# Designing an antibody Fv against a DUF4365 protein

Our target is a DUF4365 domain-containing protein from Ideonella.

Target sequence: MCALTLCNTTAHFVHVLVTKGEQMLARLPPHGTLRLPWGEQLPDDGTDFTVVAVIGGHTTGALVLSDRQAVISVRAGEWPGCYELELG

Starting Fv, numbered sequentially along each chain: VH: EVQLVESGGGLVKPGGSLRLSCAASGFTFDDYTMHWVRQTPEKRLEWVATISNDGNGRYFPDSVKGRFTISRDNAKNSLYLQMNSLRAEDTAVYYCARENTTQLLIDKPDVDVWGQGTTVTVSS VL: DIVMTQTPLSLSVTPGQPASISCKSSQRLLEFYGYTFLNWYLQKPGQSPQLLIYYASKRYSGVPDRFSGSGSGTDFTLKISRVEAEDVGVYYCMQLEEMPLTFGGGTKVEIK

Backbone model:
Amino acid sequence: MCALTLCNTTAHFVHVLVTKGEQMLARLPPHGTLRLPWGEQLPDDGTDFTVVAVIGGHTTGALVLSDRQAVISVRAGEWPGCYELELG
Amino acid sequence: EVQLVESGGGLVKPGGSLRLSCAASGFTFDDYTMHWVRQTPEKRLEWVATISNDGNGRYFPDSVKGRFTISRDNAKNSLYLQMNSLRAEDTAVYYCARENTTQLLIDKPDVDVWGQGTTVTVSS
Amino acid sequence: DIVMTQTPLSLSVTPGQPASISCKSSQRLLEFYGYTFLNWYLQKPGQSPQLLIYYASKRYSGVPDRFSGSGSGTDFTLKISRVEAEDVGVYYCMQLEEMPLTFGGGTKVEIK
Repeated sequence: MCALTLCNTTAHFVHVLVTKGEQMLARLPPHGTLRLPWGEQLPDDGTDFTVVAVIGGHTTGALVLSDRQAVISVRAGEWPGCYELELG
Repeated sequence: EVQLVESGGGLVKPGGSLRLSCAASGFTFDDYTMHWVRQTPEKRLEWVATISNDGNGRYFPDSVKGRFTISRDNAKNSLYLQMNSLRAEDTAVYYCARENTTQLLIDKPDVDVWGQGTTVTVSS
Repeated sequence: DIVMTQTPLSLSVTPGQPASISCKSSQRLLEFYGYTFLNWYLQKPGQSPQLLIYYASKRYSGVPDRFSGSGSGTDFTLKISRVEAEDVGVYYCMQLEEMPLTFGGGTKVEIK
């Protein structure tokens, strides 16, 4: 069963916007994980989707993906106050 | 019918311990983040613990960190709060509440259903 | 910690008249595509808190349309267009953008 997995590896709340036809917002507590099965809230139609995270007013760069088994982590970047999405 | 029922409150001396339970019914319990929120005698509401839907994330304010532990048993639809080293300021009505964080938030409420509460009194 | 300040502390309202409750946060709350993690609750006498408004402005299921929420940034308002007897109780705002989750001090609404 295919699912998108979102991981928050930071000590902050992270808000994740997933765009695939529709826009969906997920809220992950510090160190939280959320599994989103395809075909329920996310259409399983073979099109690309976009993931963006917001932490404390900072927005990560967008990932555009087609991998239906993607694991995406939000983590601190190299500099203070910088955050990034990492495809795992 | 969605229902949360707390139990385990009572009178305890300072330094004592108490374990609260919250029984959930009428919804898929393992889809929800769960919170404990207390209401002081002055009617202030204070968050005291959160546990993620899978039980791996546990969060506490500094006022109770190290003294309180939160756990859940998803097979039994049950949430627990272990309170140790209790102090007079922990006297409150304790509520459990659910938060929908396993689905995307469009048109879904976040913290929507609270139990009826259980009273904890910490007194010499 | 985000401090939530409610005014007024109490409000005595003639039935059928409007009421307005203010909630101010000590720092800006995130607004992402119009979503702000700010809730309003009513605690009727002898009951637990009941959700009225979530995301600053969305009415919870079964909440009458005389209740409305608005605001952004640091300033949020709950309005009751025509207060009825069943609206008596204590109203609380809550932010859930950041831990610790924090509540306003409450506003008691009563009928005069």

Every structure and binding effect we discuss comes from computation rather than measurement.

## 1. Heavy position 104

We begin with phenylalanine in place of heavy Leu104. In the starting design, our first reference, this CDR-H3 leucine only grazes target Met24.

Predicted affinity is essentially unchanged, so we keep the reference. The ring rests against target Glu22 and Met24, but that added contact brings no evident benefit.

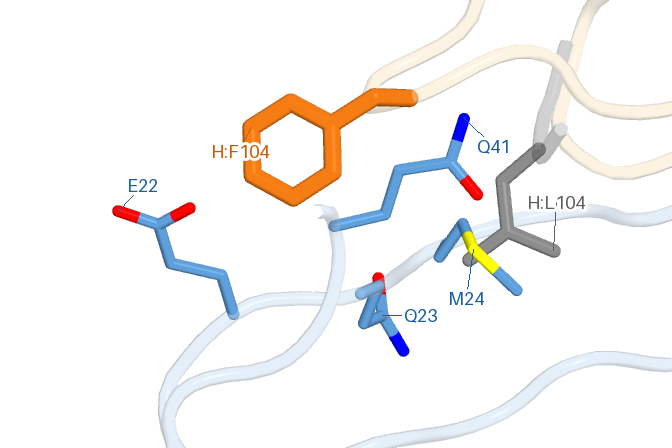
Phenylalanine in place of heavy Leu104 near target Glu22 and Met24, with the old binder overlaid on the new pose (old side chain gray, new orange, target blue). Dashes in these pictures mark polar contacts in a single prediction; the text counts only contacts that most of the models share.

## 2. Heavy position 104

Now consider tryptophan in place of heavy Leu104, the same leucine at the edge of target Met24.

This mutant also ties with the reference in silico, and leucine stays. Tryptophan reaches target Val18, Met24, Leu36 and Gln41, so covering more surface from this position is apparently not enough.

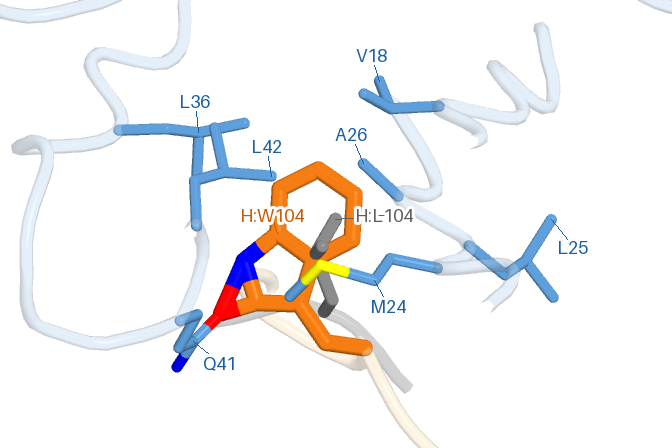
Tryptophan in place of heavy Leu104, with target Val18, Met24, Leu36 and Gln41.

## 3. Light position 37

In CDR-L1, we put serine in place of light Phe37, whose ring lies against target His15, Leu25 and Arg27.

Predicted affinity increases, and this mutant becomes the reference. Serine hydrogen-bonds to target Arg27 and the Fv shifts: heavy Ser52 meets target His31, while heavy Tyr59 loses its hydrogen bond to the backbone of target Pro30. The gain could come from the new bond or from the repositioning.

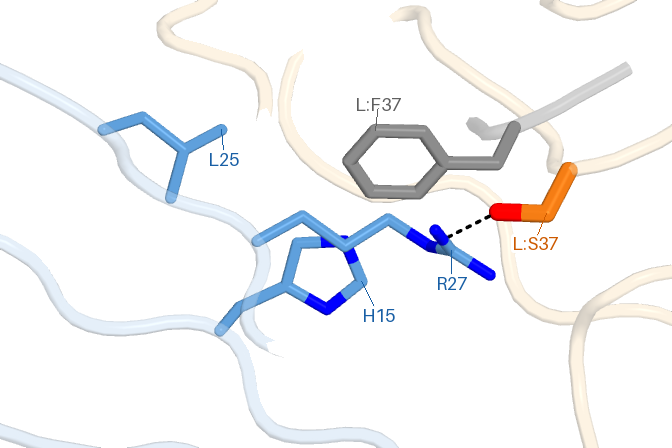
Serine in place of light Phe37, with target His15, Leu25 and Arg27.

## 4. Heavy position 101

Next is tryptophan in place of heavy Thr101, a CDR-H3 residue that brushes target Arg27, Leu28, Pro29, Thr33 and Leu34.

The mutant is predicted to bind more weakly, and we set it aside. Its modelled complex is too uncertain to interpret, though a site with such close neighbours may lack room for an indole ring.

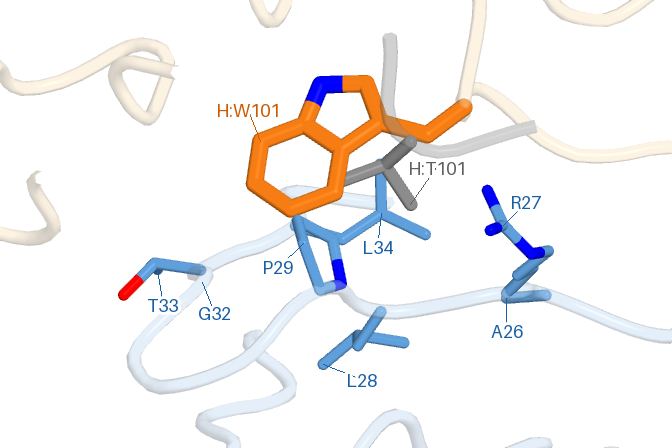
Tryptophan in place of heavy Thr101, with target Arg27, Leu28, Pro29 and Leu34.

## 5. Heavy position 54

In CDR-H2, we try leucine in place of heavy Asp54, which makes only glancing contact with target His31.

The replacement is predicted to strengthen binding, and we carry it forward. Leucine settles against target Thr33 and heavy Asn56 meets target His31, although light Met99 leaves target Pro30. A nonpolar side chain probably suits the threonine's methyl group better than a carboxylate does.

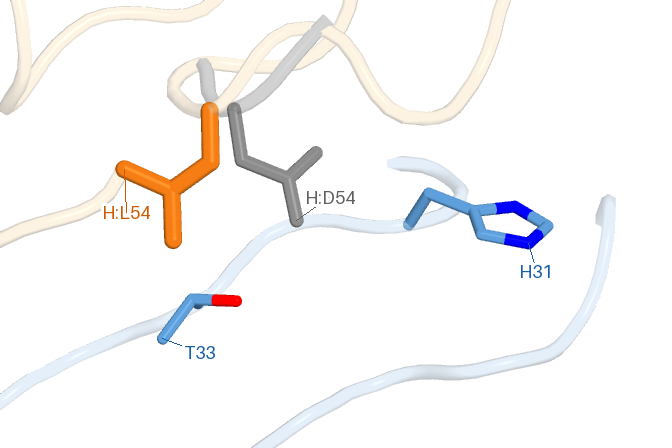
Leucine in place of heavy Asp54, with target His31 and Thr33.

## 6. Light positions 37 and 99

Here we have phenylalanine in place of light Ser37 and leucine in place of light Met99. The serine hydrogen-bonds to target Arg27; the methionine, in CDR-L3, touches target Phe13.

The pair outperforms the reference in silico, and we keep both. The restored ring contacts target His15 and Arg27, while leucine spans target Phe13 and Pro30. Heavy Glu99 and light Leu96 also meet target Phe13, with the glutamate giving up its salt bridge to target Arg27. Better nonpolar packing may explain the gain, but we cannot credit either replacement alone.

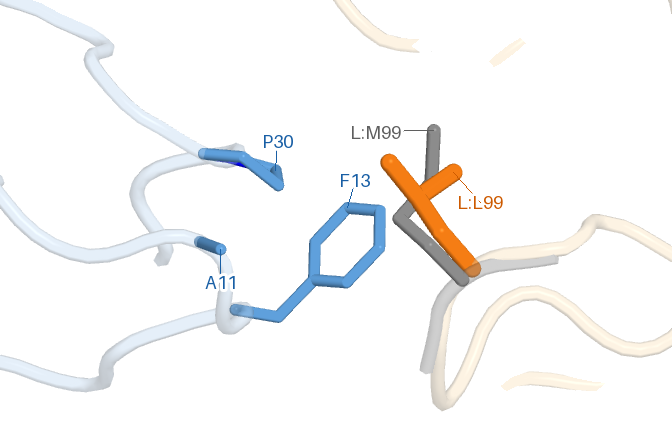
Leucine in place of light Met99, with target Ala11, Phe13 and Pro30.

## 7. Heavy positions 33 and 102

This mutant has tryptophan in place of heavy Thr33 and isoleucine in place of heavy Thr102. The first threonine, in CDR-H1, rests on target Pro29; the second shares a backbone hydrogen bond with target Arg27.

Predicted affinity decreases sharply, so neither stays. No reliable arrangement of the complex emerges. Crowding is plausible, but either replacement could be responsible.

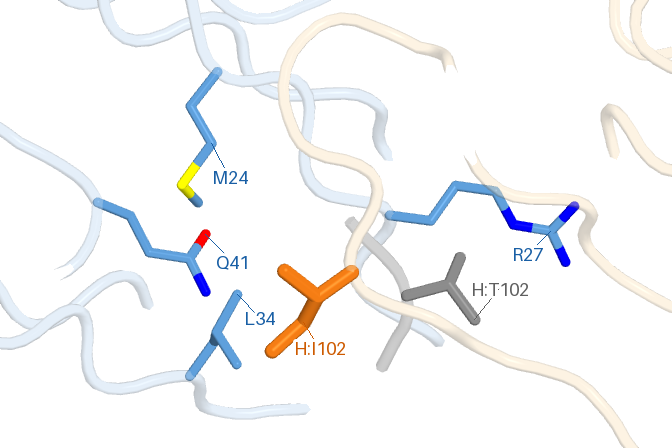
Isoleucine in place of heavy Thr102, with target Met24, Arg27, Leu34 and Gln41.

## 8. Heavy position 54

What about asparagine in place of heavy Leu54, the residue lying against target Thr33?

Predicted affinity is lower, and we retain leucine. Asparagine only skims target His31 and Thr33, and heavy Asn56 loses its contact with that histidine. Like aspartate, it is near leucine in size but polar, which suggests that nonpolar character matters here.

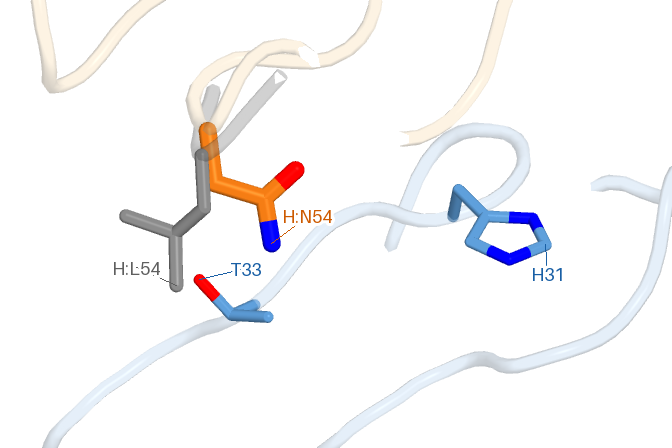
Asparagine in place of heavy Leu54, with target His31 and Thr33.

## 9. Light position 101

In CDR-L3, we put aspartate in place of light Leu101, which sits against target Phe13.

This mutant is predicted to bind far more weakly and is dropped. Aspartate forms a salt bridge with target Arg27, but the Fv moves, and heavy Thr33, Ser52 and Asn53 lose their previous contacts as others form. The charge pair probably cannot repay the lost hydrophobic packing and the disturbance elsewhere.

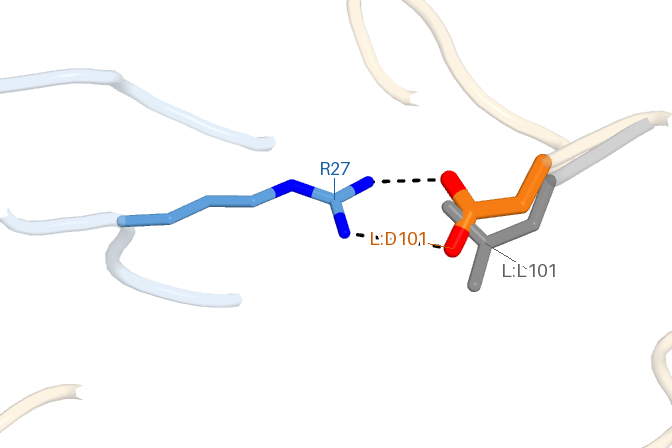
Aspartate in place of light Leu101 near target Arg27, with the old binder overlaid on the new pose.

## 10. Heavy positions 99 and 104

Now take leucine in place of heavy Glu99 and glycine in place of heavy Leu104. The glutamate touches target Phe13 and Pro29. Heavy Leu104 contacts target Leu25 and Arg27, sharing a backbone hydrogen bond with the former.

Predicted affinity is higher, giving us a new reference. Heavy Leu99 has no consistent target partner, while heavy Gly104 bonds backbone to backbone with target Arg27. Their neighbours rearrange: heavy Thr101 loses packing, heavy Gln103 meets target Pro29, and heavy Leu105 reaches target Met24 and Leu36. Glycine's flexibility may help CDR-H3 lie along the target strand, and removing a partly buried charge may also help. We cannot separate these effects.

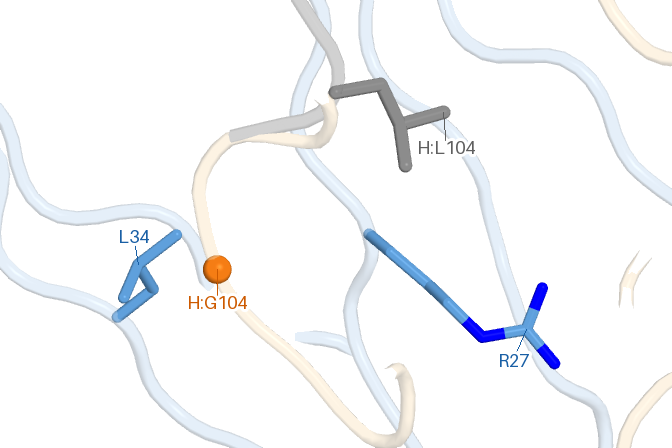
Glycine in place of heavy Leu104 near target Arg27 and Leu34, with the old binder overlaid on the new pose.

## 11. Heavy positions 54 and 106

We combine glycine in place of heavy Leu54 with valine in place of heavy Ile106. The leucine contacts target Thr33; the isoleucine engages target Leu25 through packing and a backbone hydrogen bond.

The combination underperforms in silico, and the reference stands. Valine preserves both interactions and adds target Arg27, whereas glycine makes no lasting contact. Losing leucine is the likelier cause, given the asparagine result, though valine is not tested alone.

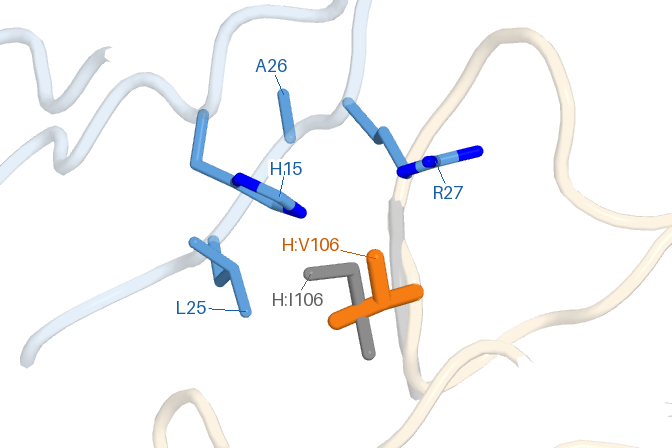
Valine in place of heavy Ile106, with target Leu25 and Arg27.

## 12. Heavy position 59

Next comes leucine in place of heavy Tyr59. This CDR-H2 tyrosine lies on target Ala11 and Pro30 and hydrogen-bonds to target His31.

Predicted affinity hardly moves, so tyrosine remains. Leucine keeps the packing without the hydrogen bond, suggesting that this bond contributes little.

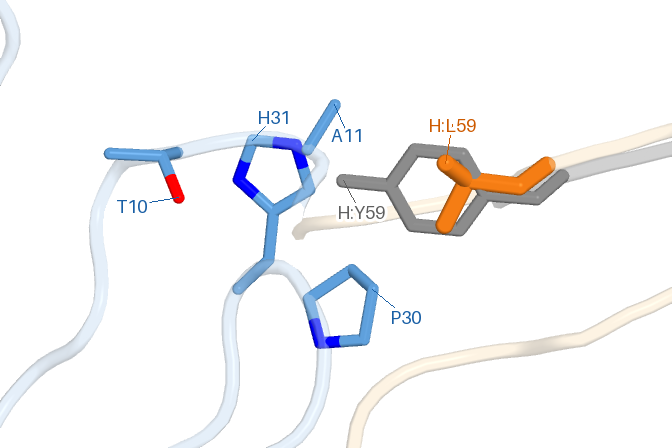
Leucine in place of heavy Tyr59, with target Ala11, Pro30 and His31.

## 13. Light positions 35 and 98

Consider methionine in place of light Tyr35 and valine in place of light Glu98. The old residues just brush target Leu25 and Phe13, respectively.

The mutant is predicted to bind about as tightly as the reference, which we keep. Methionine finds no stable contact and valine still only grazes target Phe13, as we might expect at the rim of an interface.

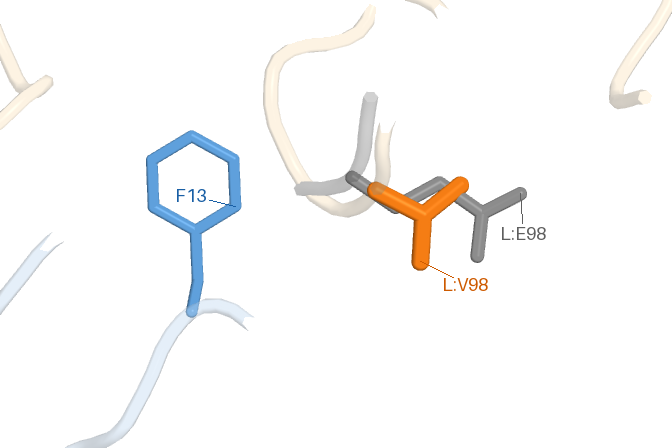
Valine in place of light Glu98, with target Phe13.

## 14. Heavy position 52

Back in CDR-H2, we try aspartate in place of heavy Ser52, which nestles against target His31.

This replacement is predicted to weaken binding, so serine stays. Aspartate still touches the histidine, but heavy Leu54 parts from target Thr33. The larger, charged group may unsettle the loop's fit.

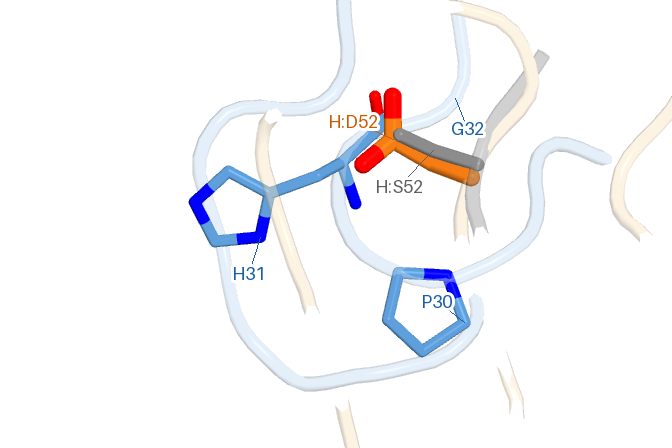
Aspartate in place of heavy Ser52, with target Pro30, His31 and Gly32.

## 15. Light position 35

Now we put glycine in place of light Tyr35, the CDR-L1 residue in faint contact with target Leu25.

Predicted affinity decreases, and we keep tyrosine. Glycine has no regular target contact, and light Phe32 loses target Leu25. Since the methionine-containing mutant is tolerated, a substantial side chain here may support the loop's shape.

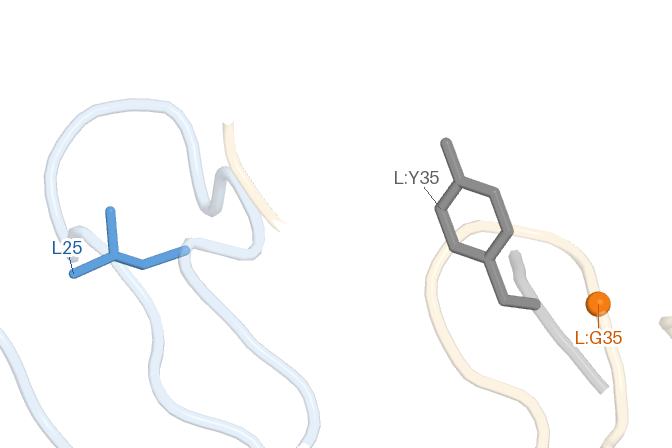
Glycine in place of light Tyr35, with target Leu25.

## 16. Heavy position 106

This mutant carries tryptophan in place of heavy Ile106, which lies against target Leu25 and pairs with its backbone.

It underperforms by a wide margin in silico and is set aside. Tryptophan contacts target Met24 instead, the backbone bond disappears, and light Phe32 and Tyr33 both lose target Leu25. Valine preserves the pairing, so excess bulk is the likely problem.

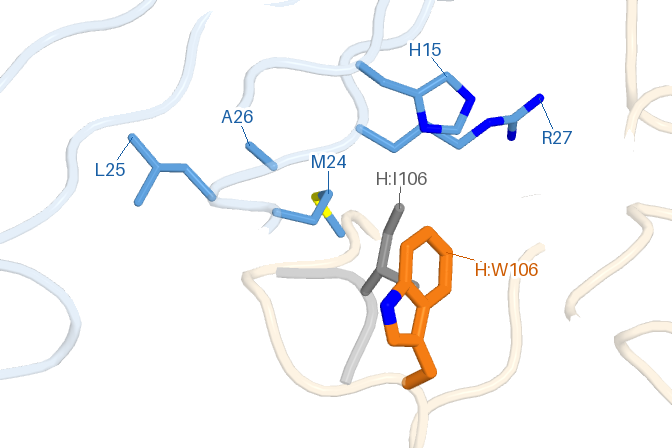
Tryptophan in place of heavy Ile106, with target Met24 and Leu25.

## 17. Light position 32

We turn to tyrosine in place of light Phe32, a CDR-L1 ring set among target His15, Leu17, Leu25 and Val54.

Predicted affinity is lower, leaving the reference unchanged. Tyrosine keeps target His15 and Val54 but loses the leucines. Its hydroxyl is probably hard to accommodate in this largely nonpolar patch.

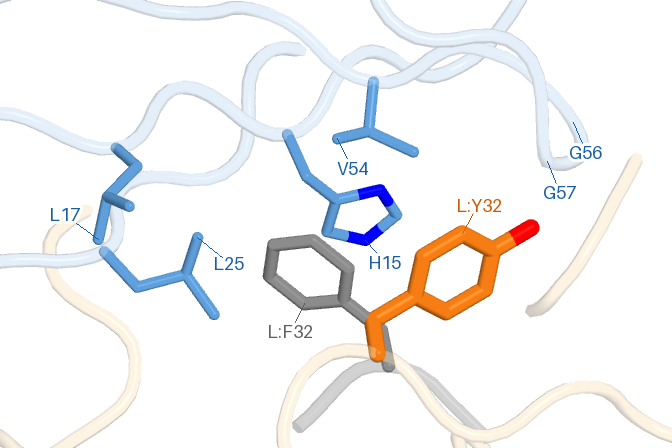
Tyrosine in place of light Phe32, with target His15, Leu17, Leu25 and Val54.

## 18. Heavy position 103 and light position 32

Here we pair tyrosine in place of heavy Gln103 with asparagine in place of light Phe32. The glutamine touches target Pro29; the phenylalanine covers target His15, Leu17, Leu25 and Val54.

Predicted affinity decreases steeply, and neither is kept. The Fv shifts, tyrosine merely skims target Leu34, Leu36 and Gln41, and asparagine retains only target His15. Heavy Gly104 and Ile106 lose their backbone bonds to the target. Lost nonpolar packing and disrupted pairing probably both matter, though we cannot divide the blame between the replacements.

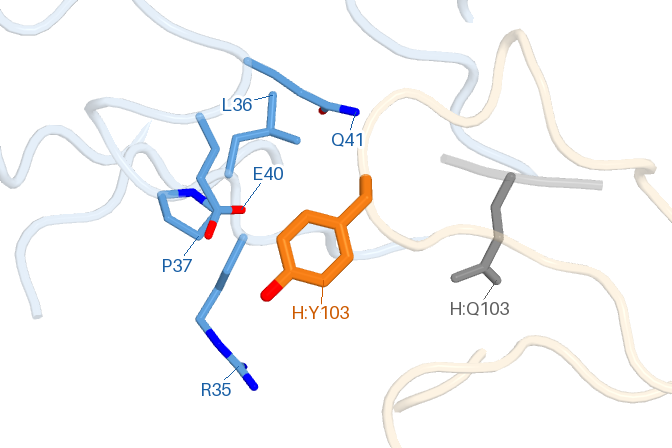
Tyrosine in place of heavy Gln103 near target Leu36 and Gln41, with the old binder overlaid on the new pose.

## What this target wants

The best design overall is mutant 10: VH: EVQLVESGGGLVKPGGSLRLSCAASGFTFDDYTMHWVRQTPEKRLEWVATISNLGNGRYFPDSVKGRFTISRDNAKNSLYLQMNSLRAEDTAVYYCARLNTTQGLIDKPDVDVWGQGTTVTVSS VL: DIVMTQTPLSLSVTPGQPASISCKSSQRLLEFYGYTFLNWYLQKPGQSPQLLIYYASKRYSGVPDRFSGSGSGTDFTLKISRVEAEDVGVYYCMQLEELPLTFGGGTKVEIK

It is predicted to bind far more tightly than the start. It carries leucine in place of heavy Asp54, heavy Glu99 and light Met99, and glycine in place of heavy Leu104.

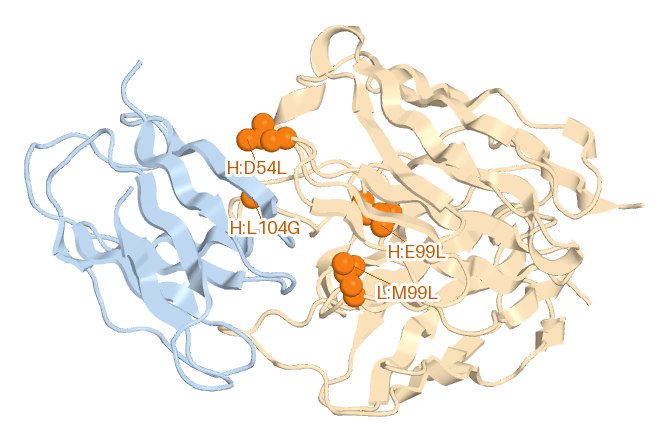
The final complex, with the target pale blue, the binder pale orange and side chains that differ from the start as orange spheres.

The predictions favor a CDR-H3 whose backbone pairs with the target strand, heavy Gly104 with target Arg27 and heavy Ile106 with target Leu25. Between them, heavy Leu105 covers target Met24 and Leu36. This arrangement appears with heavy Leu99 and Gly104 together.

Around that pairing, they favor nonpolar side chains: light Phe32 on target Leu17, Leu25 and Val54, light Leu99 and Leu101 on target Phe13, and heavy Leu54 on target Thr33. Small, neutral serine suits heavy position 52. There is more latitude at heavy 59, which accepts tyrosine or leucine, and at light 37, where serine and phenylalanine each appear in an improved mutant.

They disfavor tryptophan at heavy 101 or 106, aspartate at heavy 52, glycine at light 35, and polar groups at heavy 54, light 32 or light 101, even when a salt bridge forms in exchange.